# Side-chain edits to a minibinder for a DUF2147 protein

The target is a DUF2147 domain-containing protein from Pseudomonadota, and the binder is a helical minibinder of 87 residues. Every structure and binding effect described here is computed, not measured.

Target sequence: MIKFKLPALFLSIAMLAACGQSGSEYVGKWVSTKNEKNTMVIDRNGDGFMVRISETSFLTGKPRNRNFPATLEDGLLHFSVGMGEVTLAVDEATGHLTGGNADYKKQDE

Starting binder: SEEEEVAEILSLVDELEDPFDSLLVIIHKAPPSLADNIGKAFRMMYSLSIEVFSYLKNKKGGKELIKKLKEAIDSVSYINYIIAKAN

Computed backbone of the complex, before any changes:
């Protein structure tokens, strides 16, 4: 009796679905809609993420780079800045990365 | 020496950046009673951005700039502490 390749196919489908839902919408390069010199690059980092922020320094006018480990909880990306916590979301209507006063558009490429 | 003064000013600028970043994140939680302190802190930060640029070009007024940088660090740190305590 010859048969049963269905378990292997079913397992492959399950793996694809799982990979597609673990915060992949955050990964990429994002450019501020308020100031094109401000960027966020979000990558996976172990079980979480790394948020790499490049912003113009208020005091020097030059780019200042900072890196923050981030975690995904209930579909939202969280990281700490000193005494505060930043929460980011991807707005389903616009596709923009939002949080607080932040509004970033995903850069194609 | 002038070299030591430049190094101190750049160190104070670095020291001021982090508390200011924190303030920008938590400012929405500030009680209304901090409005004047926050306004003063923002005016100090704007003035400092001009004065640091000028100092790096002409190296004049470094002692006053050091004093203002220290005042800004204290002012921003105090605001952050009060916001955290209130929440």
């Amino acid at each position: 009796m010859i048969k049963f390749k269905l378990p292997a196919l079913f397992l492959s489908i399950a793996m694809l679905a799982a990979c597609g839902q673990s915060g992949s919408e955050y990964v990429g390069k994002w450019v501020s809609t308020k100031n094109e010199k401000n960027t966020m690059v979000i990558d996976r980092n172990g079980d979480g993420f790394m948020v790499r922020i490049s912003e113009t320094s208020f005091l020097t006018g030059k780019p200042r780079n900072r890196n923050f480990p981030a975690t995904l909880e209930d579909g939202l990306l969280h990281f700490s800045v000193g005494m505060g916590e930043v929460t980011l979301a991807v707005d389903e209507a616009t596709g923009h990365l939002t949080g607080g006063n932040a509004d970033y558009k995903k850069q194609d490429e | 020496s002038e070299e030591e003064e430049v190094a101190e000013i750049l160190s104070l600028v670095d020291e001021l950046e982090d508390p200011f970043d924190s303030l920008l994140v938590i400012i929405h939680k500030a009680p209304p009673s901090l409005a004047d302190n926050i306004g003063k802190a923002f005016r100090m930060m704007y003035s400092l951005s001009i004065e640091v640029f000028s100092y790096l070009k002409n190296k004049k007024g470094g002692k006053e700039l050091i004093k203002k940088l220290k005042e800004a660090i204290d002012s921003v740190s105090y605001i952050n502490y009060i916001i955290a305590k209130a929440n």

The target's site spans two stretches of strand and loop. One, from Ser57 to Arg66, combines hydrophobic Phe58 and Leu59 with positively charged Lys62, Arg64 and Arg66. The other, from Val81 to Val86, is mostly nonpolar and carries Met83 between two glycines.

Trial 1. Q: What does Ile26Arg do to target engagement? A: It probably weakens it greatly. The binder's Ile26, in helix 1, grazes the target's Met83 and Gly84, and with arginine there, no reliable bound arrangement emerges. A long, charged side chain may suit this nonpolar loop poorly. The edit is dropped.

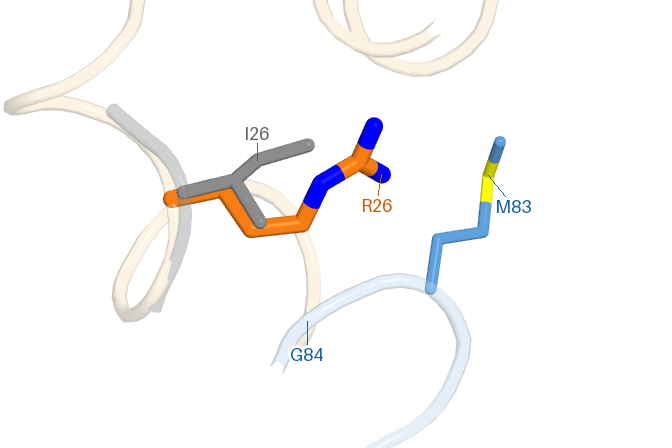
Ile26Arg laid onto the earlier design's pose near target Met83 and Gly84, with the old side chain gray, the new one orange and target residues blue. The close-ups each come from a single predicted structure, whose polar contacts are dashed; the description keeps to bonds found in a majority of the models.

Trial 2. Q: Will the target be bound less tightly after Ile82Glu? A: No, it is predicted to be bound far more tightly. Neither residue at this helix 3 position keeps hold of the target, so direct contacts don't explain the gain. Elsewhere, binder Ile26 settles against target Met83, and binder Ser22 trades a hydrogen bond to the target's Val81 backbone for contact with Gly82. The edit is kept.

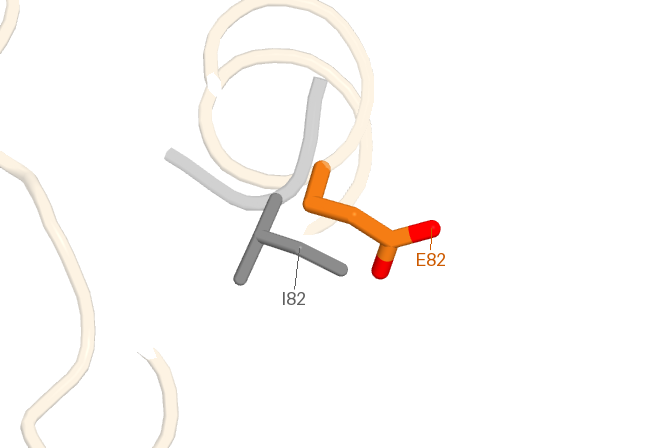
Ile82Glu, with no target residue close enough to draw.

Trial 3. Q: Would Asp18Asn help or hurt the interaction? A: Neither, really, according to the prediction. In helix 1, the aspartate's salt bridges to target Arg64 and Arg66 give way to a hydrogen bond with Arg64. Other shifts may compensate, including a new hydrogen bond from binder Glu17 to the target's Phe58 backbone. The edit is set aside.

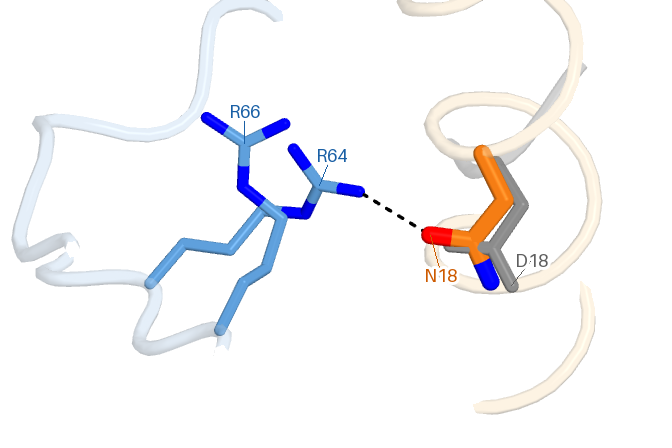
Asp18Asn beside target Arg64 and Arg66.

Trial 4. Q: Does Ser49Met/Asn80Trp enhance affinity over the best design so far? A: No, predicted affinity falls sharply. Binder Ser49, in helix 2, brushes target Phe58 and Leu59, while binder Asn80, in helix 3, brushes target Met83. The variant cannot be placed on the target with confidence. Crowding by either larger side chain is plausible, and both edits are dropped.

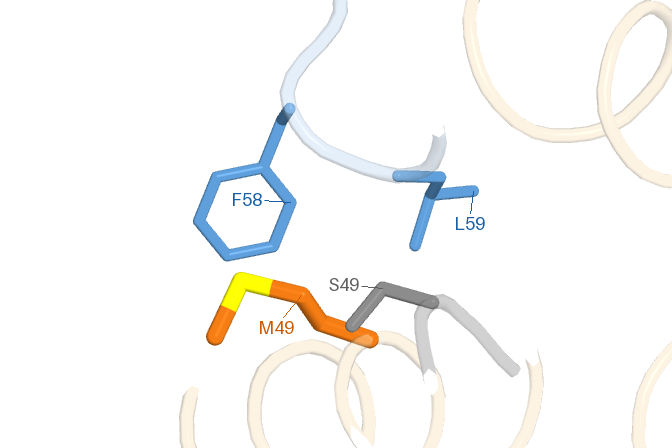
Ser49Met beside target Phe58 and Leu59.

Trial 5. Q: Does Tyr81Glu hurt binding? A: No, computed binding is essentially unchanged. Tyrosine and glutamate alike only skim target Met83 from helix 3, which may be why the swap matters little. Binder Asp18 loses its salt bridge to target Arg66 without evident cost. The edit is not kept.

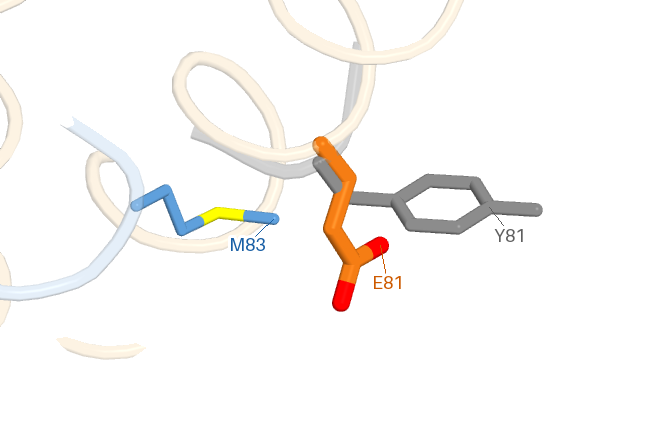
Tyr81Glu near target Met83.

Trial 6. Q: How does Val13Ala affect target engagement? A: It probably strengthens it. Alanine rests against target Leu59 from helix 1, as valine does. Binder Leu10 now reaches target Thr60 and Lys62, and the backbone of binder Asp14 hydrogen-bonds to target Arg64. The smaller side chain may let the helix seat better, outweighing the contacts that binder Asp18 and Phe20 lose with target Arg66 and Phe58, respectively. The edit is carried forward.

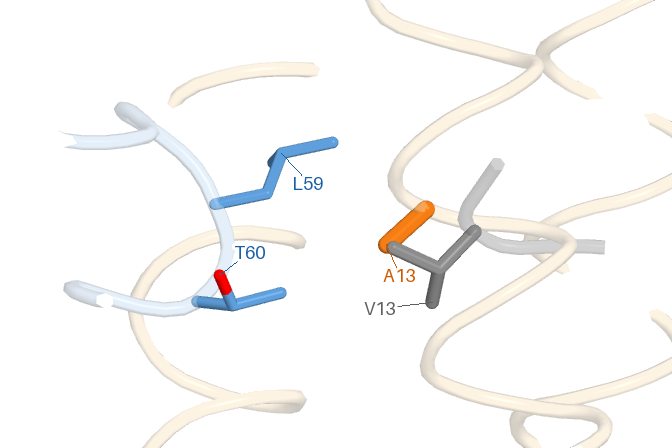
Val13Ala beside target Leu59 and Thr60.

Trial 7. Q: Will the target be held less tightly after Glu17Arg? A: Yes, far less tightly in the prediction. Binder Glu17, in helix 1, hydrogen-bonds to the target's Ser57 and Phe58 backbone and lies against Leu59 and Arg64. With arginine, no dependable complex emerges, perhaps because it removes hydrogen-bond acceptors and puts positive charge beside Arg64. Glutamate stays.

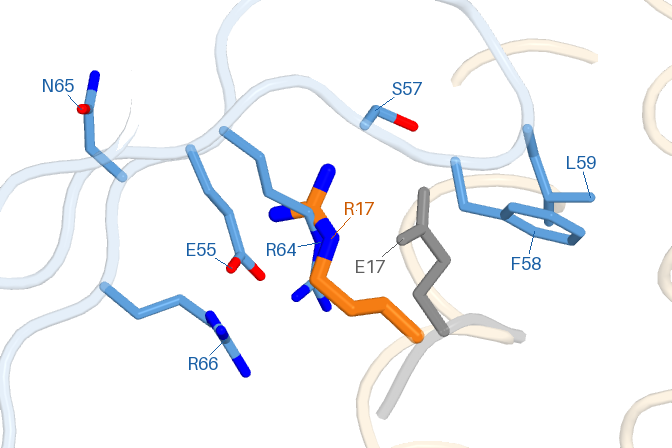
Glu17Arg laid onto the earlier design's pose, among target residues including Ser57, Phe58, Leu59 and Arg64.

Trial 8. Q: Would Glu17Asp help or hurt the interaction? A: It is predicted to hurt. Aspartate keeps the hydrogen bond to target Ser57 and forms a salt bridge with Arg64, but loses Leu59 and the Phe58 backbone. The backbone of binder Asp14 also lets go of Arg64. With charge unchanged, shorter reach is the likely problem. The edit is dropped.

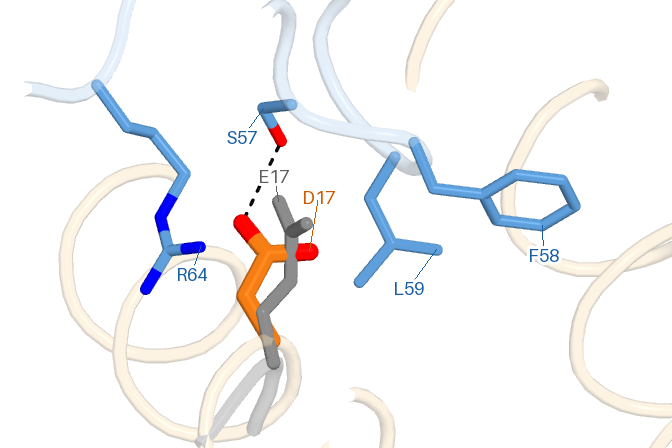
Glu17Asp with target Ser57, Phe58, Leu59 and Arg64.

Trial 9. Q: Does Asp14Ile/Ile26Tyr show higher affinity than the best design so far? A: No, its computed affinity is much lower. Isoleucine at binder position 14 gives up both the salt bridge and the backbone hydrogen bond to target Arg64. Tyrosine at 26 touches target Met83 and Gly84 and hydrogen-bonds to the Met83 backbone, a bond that binder Ser22 loses. Either edit could be responsible, and neither is kept.

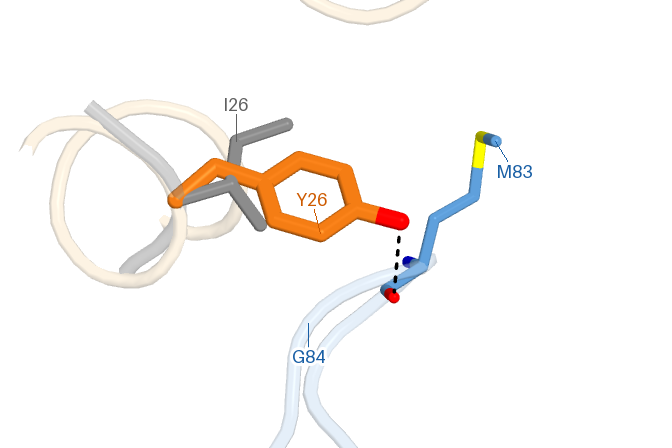
Ile26Tyr beside target Met83 and Gly84.

Trial 10. Q: Does Asp21Gly/Ser49Met hurt binding? A: Yes, predicted binding suffers badly. Glycine removes the salt bridges from binder Asp21 to target Arg64 and Arg66, and may also loosen helix 1. Methionine at 49 touches target Phe58 but loses serine's contact with Leu59. Their effects cannot be separated, and both edits are dropped.

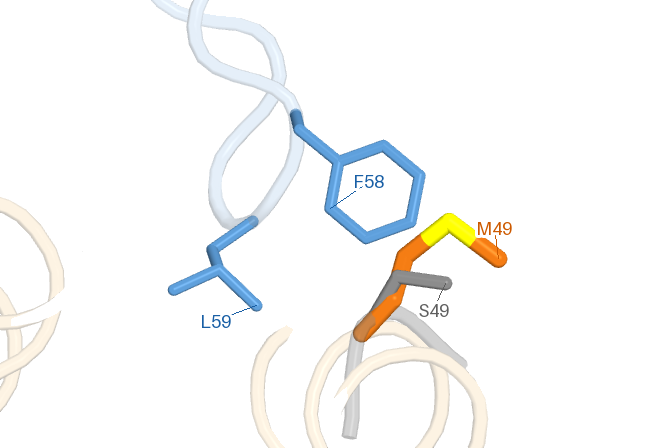
Ser49Met near target Phe58 and Leu59.

Trial 11. Q: With Val13Ala now in place, what does Tyr81Glu do to engagement? A: Probably next to nothing. Either side chain again makes only glancing contact with target Met83, and the other contacts hold, suggesting that the aromatic ring contributes little. The edit is set aside.

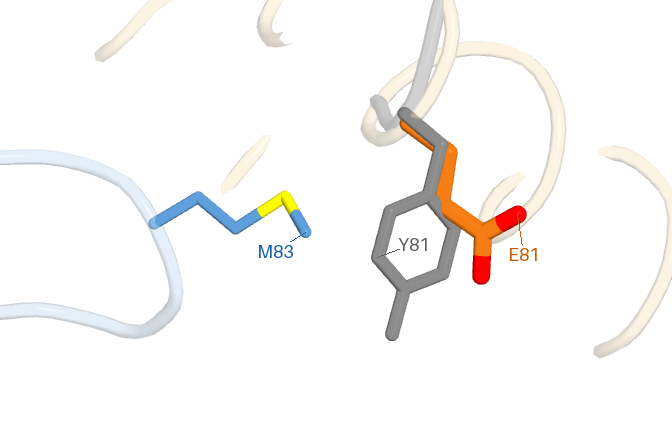
Tyr81Glu beside target Met83.

Trial 12. Q: Will the target be bound less tightly after Met45Trp? A: Yes, modelled binding is weaker. From helix 2, methionine leans on target Leu59, and tryptophan reaches Phe58 as well. However, binder Val52 leaves target Thr60, and binder Asp14 loses its backbone bond to target Arg64. The bulky ring may nudge the binder out of position. Methionine stays.

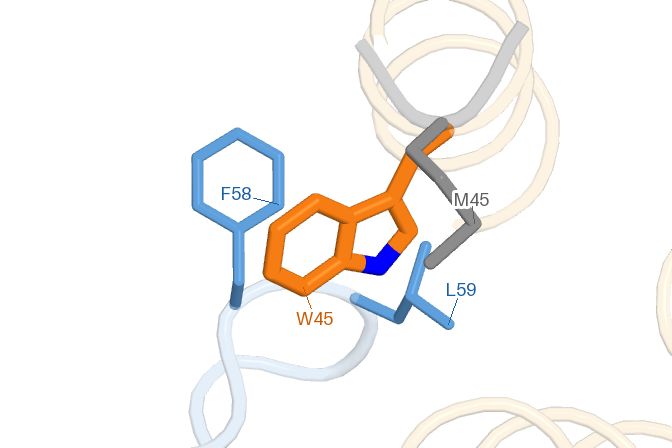
Met45Trp beside target Phe58 and Leu59.

Trial 13. Q: Would Asp18Asn/Tyr81Val help or hurt the interaction? A: It is predicted to help. Binder position 18 exchanges its salt bridge with target Arg64 for a hydrogen bond. Valine at binder position 81 hardly meets target Met83, like the tyrosine it replaces, but binder Asn80 now nestles against that methionine. Neither edit is tried alone on this background, so neither gets sole credit. Both are carried forward.

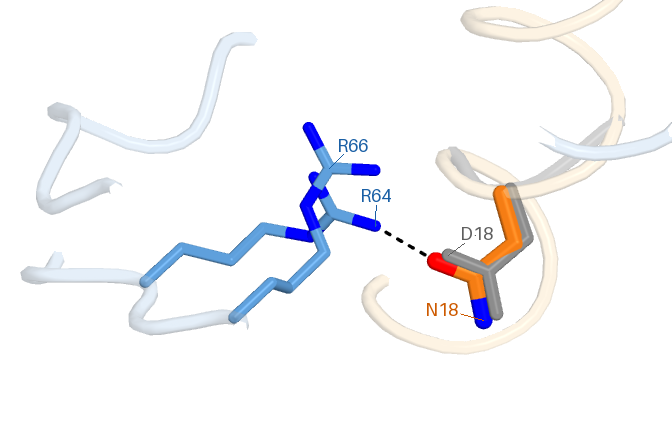
Asp18Asn near target Arg64 and Arg66.

Trial 14. Q: Does Ser49Tyr enhance affinity over the best design so far? A: No, predicted affinity is diminished. Serine fits against target Phe58 and Leu59, whereas tyrosine meets only Phe58. Although binder Glu17 gains a hydrogen bond to the target's Leu59 backbone, this spot seems to prefer a small residue, consistent with both Ser49Met variants. Serine stays.

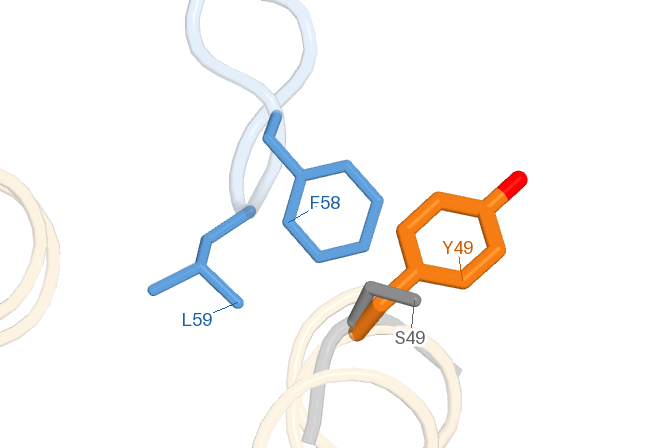
Ser49Tyr beside target Phe58 and Leu59.

Trial 15. Q: Does Leu16Phe/Glu17Gln hurt binding? A: Yes, computed binding is far weaker. Phenylalanine keeps leucine's contact from helix 1 to target Leu59. Glutamine retains target Ser57 and Arg64 but loses Phe58 and Leu59. That fits a preference for glutamate at binder position 17, though the larger ring at 16 may contribute too. Both edits are dropped.

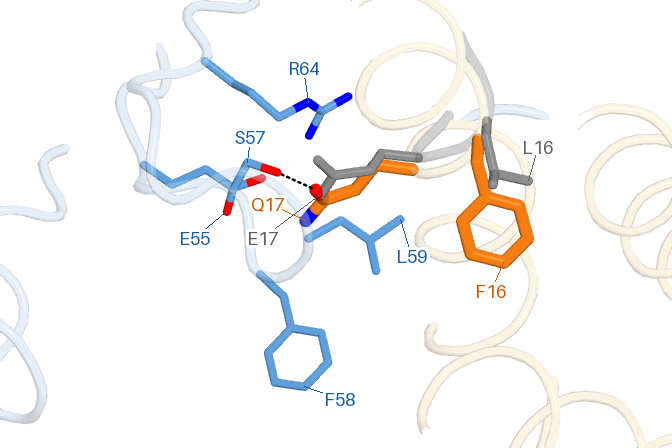
Leu16Phe/Glu17Gln with target Glu55, Ser57, Phe58, Leu59 and Arg64.

Trial 16. Q: What does Asn80Leu mean for target engagement? A: Probably weaker engagement. Both side chains sit against target Met83, so the greasier one finds no new partner. Binder Asp14 loses its backbone bond to target Arg64, and binder Ser22 and Val25 come away from target Gly82 and Val81, although Ser22 gains a hydrogen bond. A less favorable seating may be the cause. Asparagine stays.

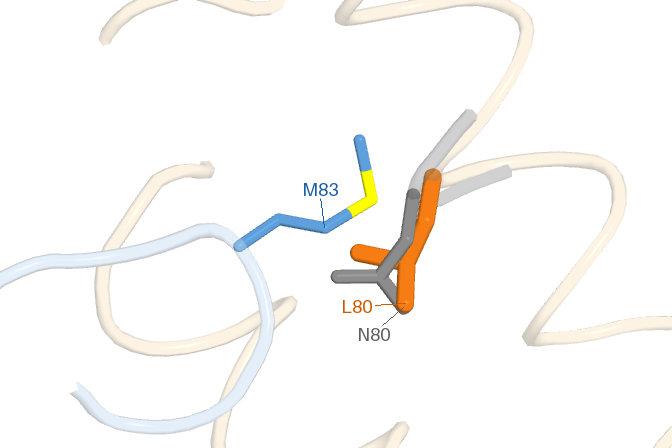
Asn80Leu beside target Met83.

Trial 17. Q: Will the target be held less tightly after Asn18Phe/Leu56Glu? A: Yes, a looser hold is expected. In helix 2, binder Leu56 only grazes target Thr60, while its replacement forms a salt bridge with Lys62. But phenylalanine cannot make asparagine's hydrogen bond to target Arg64, and binder Asp14 loses its grip on that arginine too. These losses may outweigh the new bridge. Neither edit is kept.

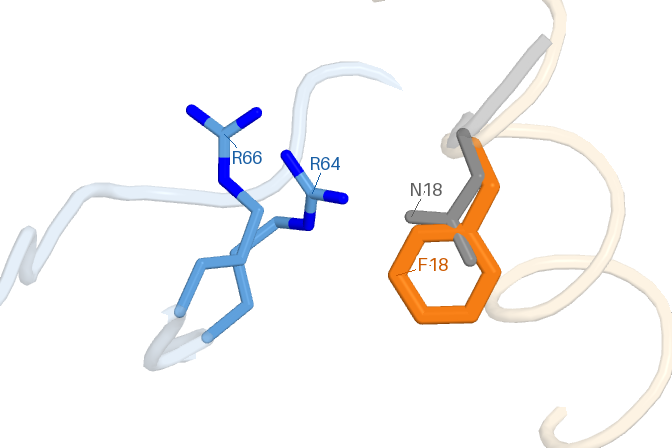
Asn18Phe beside target Arg64 and Arg66.

The best design overall carries Val13Ala/Asp18Asn/Tyr81Val/Ile82Glu. It has a confidently modelled interface and is predicted to bind far better than the start.

Final binder: SEEEEVAEILSLADELENPFDSLLVIIHKAPPSLADNIGKAFRMMYSLSIEVFSYLKNKKGGKELIKKLKEAIDSVSYINVEIAKAN

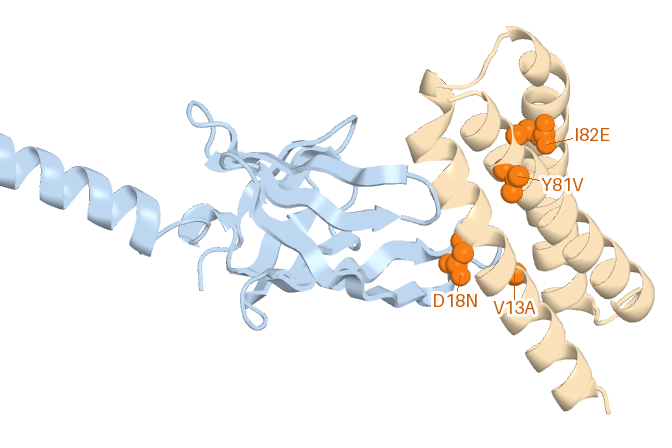
The whole final complex, with the target pale blue, the binder pale orange and side chains that differ from the start as orange spheres.

The predictions favor a binder whose first helix carries most of the interface. Glu17 appears to have the reach and charge to meet the target's Ser57, Phe58, Leu59 and Arg64 together. Binder Asp14 and Asp21 supply acidic partners for the target's arginines, while position 18 accepts aspartate or asparagine. On the nonpolar side, binder Ala13, Leu16 and Met45 gather around target Leu59, and binder Val25 and Ile26 cover the target's Val81 to Val86 stretch, with binder Asn80 alongside.

They also favor small side chains at binder positions 13 and 49, and glutamate at 82 despite its lack of steady contact. They argue against replacing binder Glu17, placing arginine at 26 or leucine at 80, and adding large rings at 45 or 49. Removing the polar partners of target Arg64 also looks unwise, though that evidence comes from paired edits.